Nanobody design against an RTX toxin-activating lysine-acyltransferase

The starting design is a 116-residue nanobody that sits against helices and loops of an RTX toxin-activating lysine-acyltransferase from Gammaproteobacteria, making contact mainly through CDR2. All structures and binding outcomes here are computed predictions, with no experimental measurement behind them.

Target sequence: MNTIRVVCPSCFPDKDWSESEVLGSMVWLWHHDTLRQDATLPEIIGFLMPPIKLRQFILFYDSDRPIGYISWANFNATAESLYKKSHFNLLDNEQYWNCGDRTWIIDYFAPFGDYKKILNLSREMFPRSVVRFLKHKELQSKERTVFLYRGIDVSRAEMHSWDQKYPLGIE

Starting nanobody: QVQLVESGGGLVQPRGSLRLSCAASGFTGEPSRLSWYRQAPGKEREMVSTIFIVIDKINYSDSVKGRFTISRDNAKNTVYLHMNSLKPEDTAVYYCNARQRRLSPWGQGTQVTVSS

The predicted pose of the binder on its target:
Amino acid sequence: MNTIRVVCPSCFPDKDWSESEVLGSMVWLWHHDTLRQDATLPEIIGFLMPPIKLRQFILFYDSDRPIGYISWANFNATAESLYKKSHFNLLDNEQYWNCGDRTWIIDYFAPFGDYKKILNLSREMFPRSVVRFLKHKELQSKERTVFLYRGIDVSRAEMHSWDQKYPLGIE
Amino acid sequence: QVQLVESGGGLVQPRGSLRLSCAASGFTGEPSRLSWYRQAPGKEREMVSTIFIVIDKINYSDSVKGRFTISRDNAKNTVYLHMNSLKPEDTAVYYCNARQRRLSPWGQGTQVTVSS
């Protein structure tokens, strides 16, 4: 039976970890995706290093092989409104990675198909959290859609109460 | 069948403005990059602006920074090039390009002429 190992400095503040090893694993994962593999070094560094430095990520391994990661930002209402708009990106707006109380999944990436596994584990690791996630449009169709995710110990009623306490894009 | 269709070119006075459009169709998924290039007579094709789609990161060539703005309508899969403060040296055929896996199709181009 394979054991899932995690690197999550916010969950395990006393456990040693390495920024360069985490970056290396995340870049190695990007290499396996046709949408990401022609990224330039400035694009890679600008998108991955802020959540690494802020400890706003979980990296998952199956034994010694990286399988995926989740990274997040903590937005205020202003950043939330901007994030929904076209042409906003956090690489050029680094100040918004940790500026408020509204947690958003920024990247949820598992190029080998382990999306469900790493999401389920993250709900167990953050059992009392509620987060937003922006579904990116496909080339030929859909408008952006905001989803809510909740930790395993959060009821639907508690999630809706949280959503009302932090109305989307309203201070 | 992947198609890119540019429009919006024409004759414009110096310091004028113009908006180019590129409509993409026939992709079986999202491209990794959308770009504008240009080629003046006797010169090599050069990058004007590009968007890396995954993170929506925009880059401009030094020659157009501050004057040109690339934008994208995600719902319509259309990319635009807003050109302001146009100069005679901006005269060129402007091309839209998309990258998807091994494919890198080009549009047929649209002529922009800035009178001297």

Residues are numbered sequentially along each chain, without an antibody scheme. In CDR2, F52 rests on target W30, A39 and E43, V54 on target L35 and R36, and I55 on target E43, F47 and L91. Binder D56 hydrogen-bonds to target H87 and N89, and binder K57 forms a salt bridge with target D92. In CDR1, S32 touches target L35, and R33 pairs with the acidic target residues D38 and E43. In CDR3, R99 pairs with target D38, and R101 touches target T34. Each trial makes replacements in the best nanobody so far, called the template.

Trial 1 combines F52V and V54K and ranks lower than the starting design, which remains the template. Valine removes the ring that covered target W30, A39 and E43, while lysine brings a positive charge to a position beside target L35 and R36. Lost packing or charge repulsion could be responsible, but the variant cannot be placed reliably on the target.

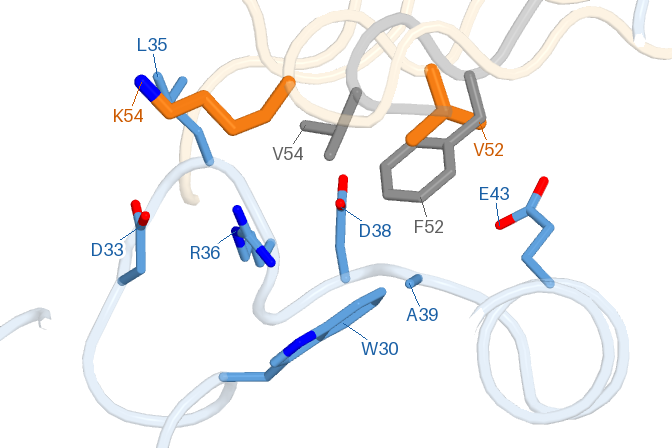
F52V and V54K near target W30, L35, R36, A39 and E43, with old side chains in gray, new ones in orange and target residues in blue. In every panel, a dashed line is a polar contact in that particular model; the text follows the consensus of the predictions, so the two can differ.

Trial 2, S32L with F52Y, is predicted to be highly damaging. Both replacements enlarge side chains already touching the target, serine at target L35 and phenylalanine at target W30, A39 and E43. Crowding is a plausible cause, although the modelled complex is too uncertain to show it.

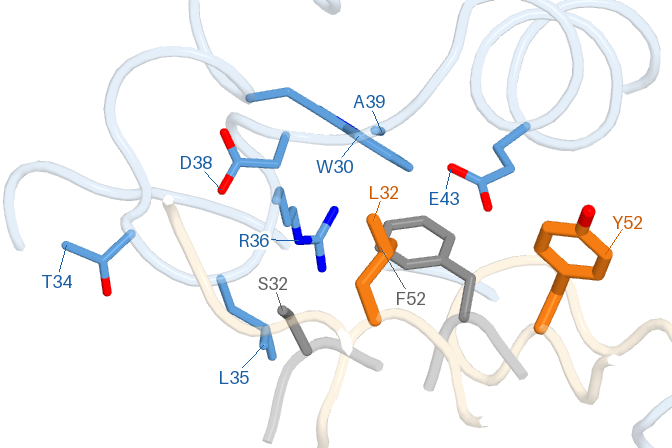
S32L and F52Y near target W30, L35, D38, A39 and E43.

Trial 3 introduces F52S and K57H, which together are predicted to strengthen binding. Serine exchanges the ring's packing for a hydrogen bond to target E43. Histidine keeps lysine's contacts with target L91 and D92, touches N89 instead of E43, and makes a hydrogen bond to D92 in place of the salt bridge.

The nanobody also shifts. Binder I53 reaches target L35, and backbone hydrogen bonds link binder I55 to target N89 and binder R101 to target D38. Binder S32 leaves target L35, binder R101 leaves target T34, and binder R33 loses its bond to the backbone of target D38. Compact hydrogen-bond donors may let the loop settle better against this acidic surface, though neither replacement can be credited alone. Both enter the template.

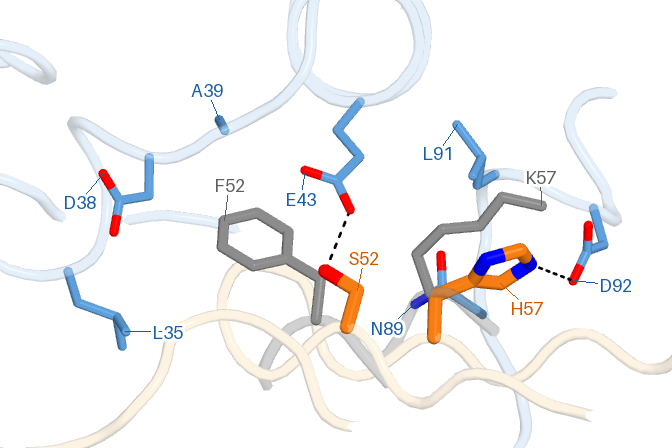
F52S and K57H with target A39, E43, N89, L91 and D92.

In trial 4, S32V alone is predicted to destabilize the complex severely. In the template, the serine lies against target D38 and hydrogen-bonds to it. Valine has no hydroxyl and would set a branched, nonpolar group beside the carboxylate. That mismatch probably explains the loss, but no dependable binding arrangement emerges for the variant.

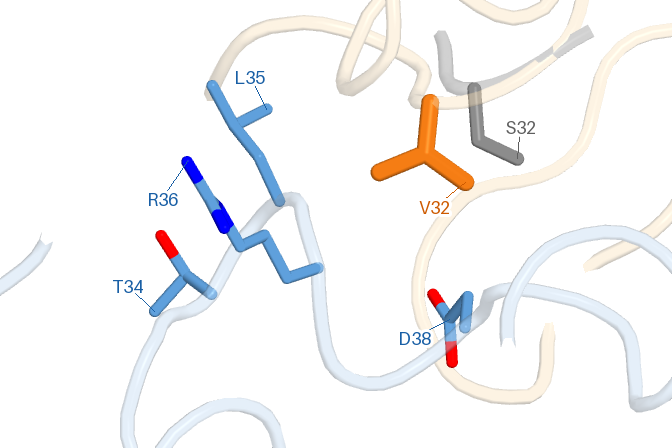
S32V beside target T34, L35, R36 and D38.

Trial 5, V54Y with H57Y, ranks lower than the template. Binder Y54 retains valine's contacts with target L35, R36 and A39, reaches W30 and hydrogen-bonds to E43. Binder Y57 reproduces histidine's contacts, including the bond to target D92. Elsewhere, binder S32 replaces I53 against target L35, and binder I55 and D56 lose their backbone hydrogen bonds to target N89. The larger rings seem to gain local contacts at the cost of the loop's overall fit.

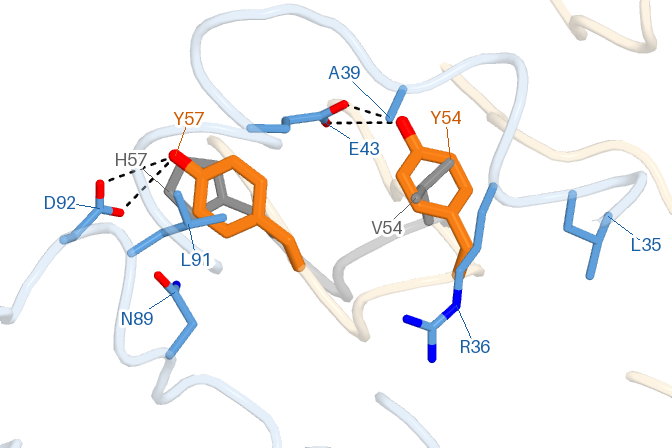
V54Y and H57Y with target L35, R36, E43, N89 and D92.

Trial 6 pairs I55V with R101H and is predicted to be advantageous. The smaller valine keeps the contact with target E43 and the backbone bond to N89, and now rests on target W30 and L91 instead of F47. Histidine preserves the backbone bond to target D38 but loses arginine's hydrogen bond to target Q37. A better hydrophobic fit at position 55 is a reasonable guess, though the effects are not separated. Both replacements are carried forward.

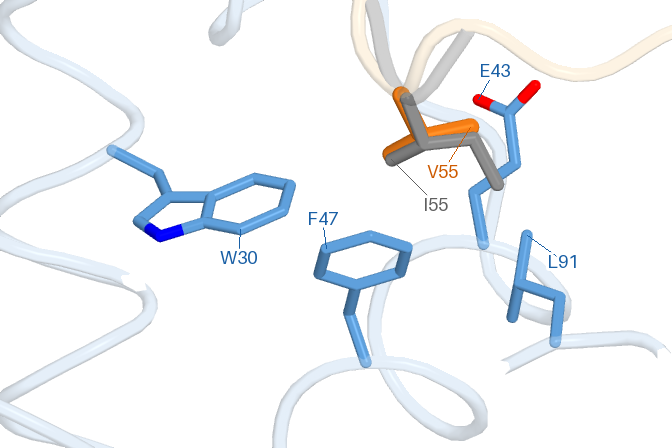
I55V among target W30, E43, F47 and L91.

With R33G and H57L, trial 7 is predicted to weaken binding greatly. Glycine removes the salt bridge to target E43, and leucine cannot supply histidine's hydrogen bond to target D92. The variant's position is uncertain, but depriving both acids of these partners is a likely cause.

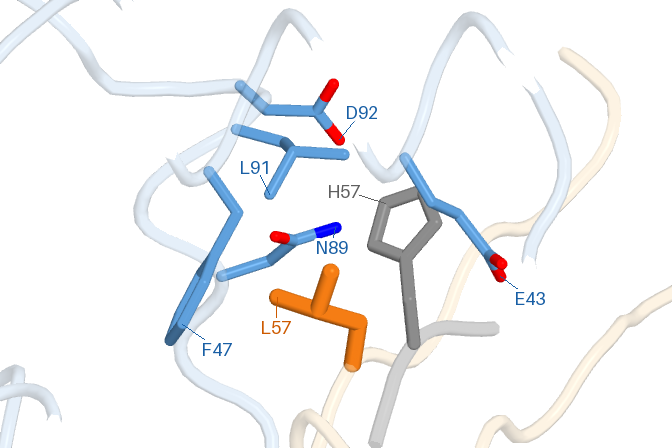
H57L near target E43, N89, L91 and D92.

Trial 8 makes S52K and D56E and ranks far lower. Lysine turns serine's hydrogen bond to target E43 into a salt bridge, while glutamate only grazes target Y83, F88 and N89. Binder positions 55 and 56 both lose their backbone bonds to target N89, which bonds to binder I58 instead, and binder V54 gains contact with target W30. This suggests that CDR2 has slipped, and that a new charge pair does not make up for it.

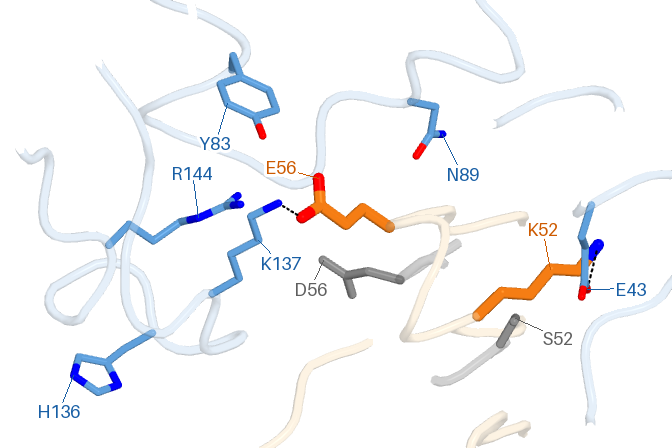
S52K and D56E with target E43, Y83, N89 and R144.

In trial 9, P31A and V54F are predicted to be strongly damaging. Binder position 31 only brushes target L35, before and after. Phenylalanine keeps valine's contacts with target L35 and R36, loses A39 and reaches W30 and F47. Binder S32 returns to target L35, and binder R33 again bonds to the backbone of target D38. These contacts do not explain so large a loss, which might reflect the ring's bulk or a looser CDR1 without proline.

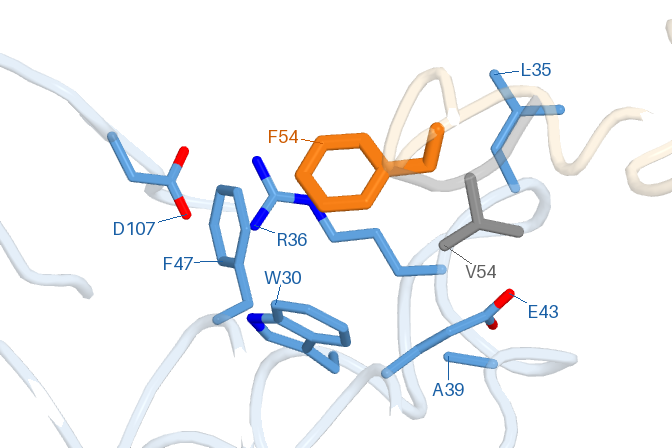
V54F among target W30, L35, R36, A39 and F47.

Trial 10, D56T with H57W, is predicted to destabilize the complex sharply. In the template, binder D56 makes a backbone bond to target N89, and binder H57 fits against target N89, L91 and D92. Tryptophan may be too large there, and branched threonine may disturb the backbone, but there is no trustworthy placement to settle the question.

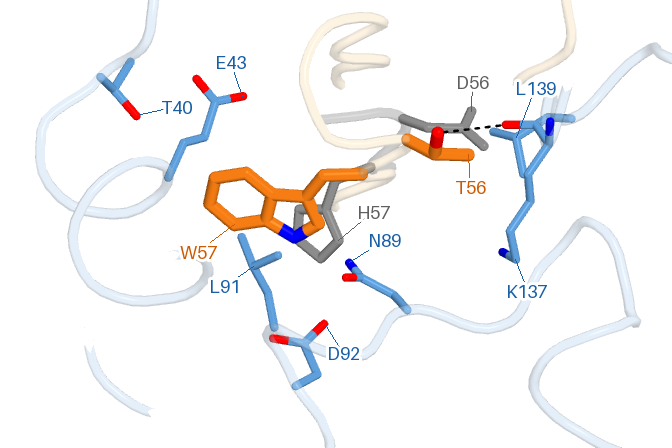
D56T and H57W near target N89, L91, D92 and K137.

Trial 11 tests R33K and V55A, and the variant ranks far lower. Lysine keeps the charge that paired with target E43 but lacks arginine's broad hydrogen-bonding group. Alanine offers less surface than valine to target W30 and L91. Either could matter, and the new contacts cannot be assigned with confidence.

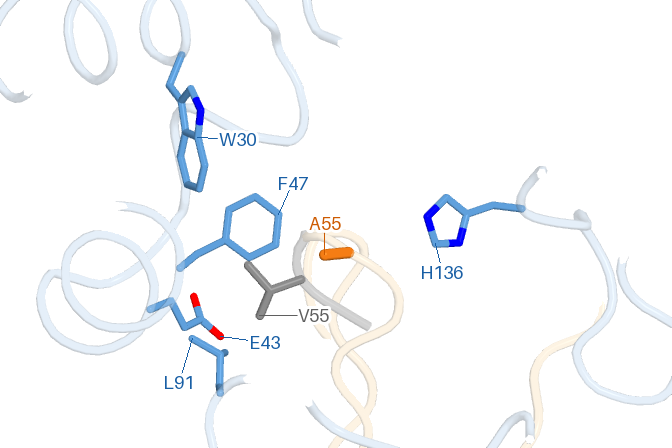
V55A among target W30, E43, F47 and L91.

Trial 12, Q100K, is predicted to be tolerated, ranking about level with the template. Both glutamine and lysine make only glancing contact with target D38, so the added charge apparently has little to act on. The template keeps Q100.

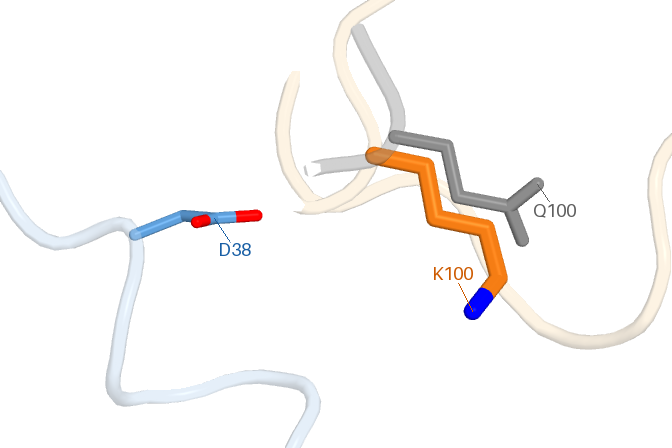
Q100K beside target D38.

In trial 13, V55L and H57E are predicted to weaken binding substantially. Glutamate puts a negative charge where histidine bonded to target D92, inviting repulsion. Leucine may also fit less well than valine against target W30, E43 and L91. Both explanations are inferences from the template, since the variant finds no convincing position.

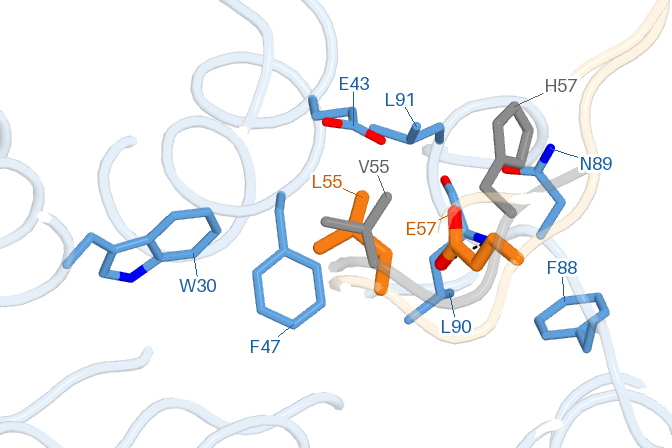
V55L and H57E with target W30, E43, F47, N89 and L91.

Trial 14 makes the single replacement R33H, which is predicted to stabilize the complex. Arginine's salt bridge to target E43 gives way to a hydrogen bond and packing against the same residue. A compact ring may meet this carboxylate better than a long, flexible chain, suggesting that geometry matters more here than charge. H33 joins the template.

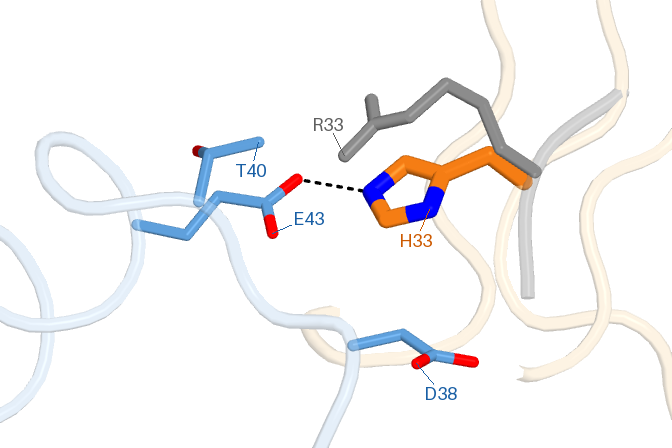
R33H beside target D38, T40 and E43.

Trial 15, H33P with I53A, is predicted to be severely damaging. Proline cannot donate histidine's hydrogen bond to target E43 and may distort the backbone, while alanine trims the side chain that lay on target L35. Either loss could contribute, but how the variant would sit is unresolved.

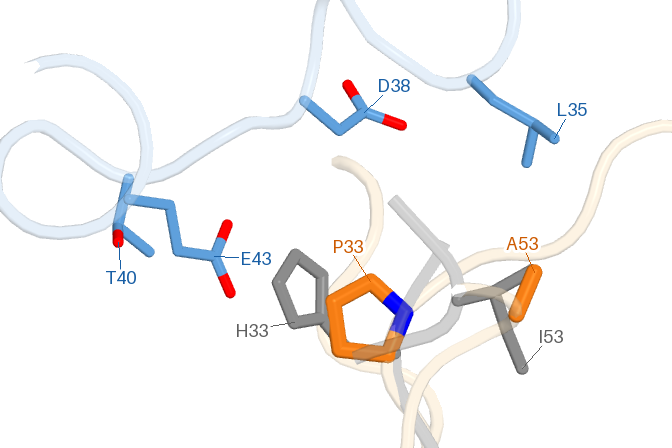
H33P and I53A, laid onto the template's pose, near target L35, D38, T40 and E43.

The best design is the template from trial 14, which carries R33H, F52S, I55V, K57H and R101H. It ranks far higher than the starting design, and its interface is predicted with confidence.

Final nanobody: QVQLVESGGGLVQPRGSLRLSCAASGFTGEPSHLSWYRQAPGKEREMVSTISIVVDHINYSDSVKGRFTISRDNAKNTVYLHMNSLKPEDTAVYYCNARQHRLSPWGQGTQVTVSS

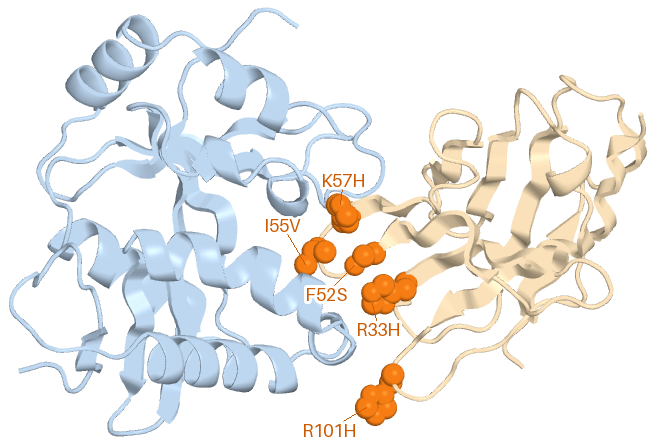
The whole final complex, with the target in pale blue, the binder in pale orange and side chains that differ from the start as orange spheres.

The predictions favor compact hydrogen-bond donors facing this target's acids: binder H33 and S52 at target E43, binder H57 at target D92, and a serine at binder position 32 beside target D38. They also favor modest aliphatic side chains in CDR2, with I53 and V54 on target L35 and V55 against target W30 and L91. Backbone bonds from binder V55 and D56 to target N89 appear worth preserving. In the final model, binder D56 also forms a salt bridge with target R144, binder H101 bonds to target Q37 and D38, and binder E30 rests on target L35.

The clearest thing to avoid is a nonpolar side chain at binder position 32. Evidence from paired replacements, which is less certain, also argues against aromatics or lysine at 54, lysine at 52, alanine at 53 or 55, glycine or proline at 33, and larger rings, leucine or an acid at 57. Overall, the predictions favor keeping CDR2 seated on target N89 over adding bulk or charge for extra contacts.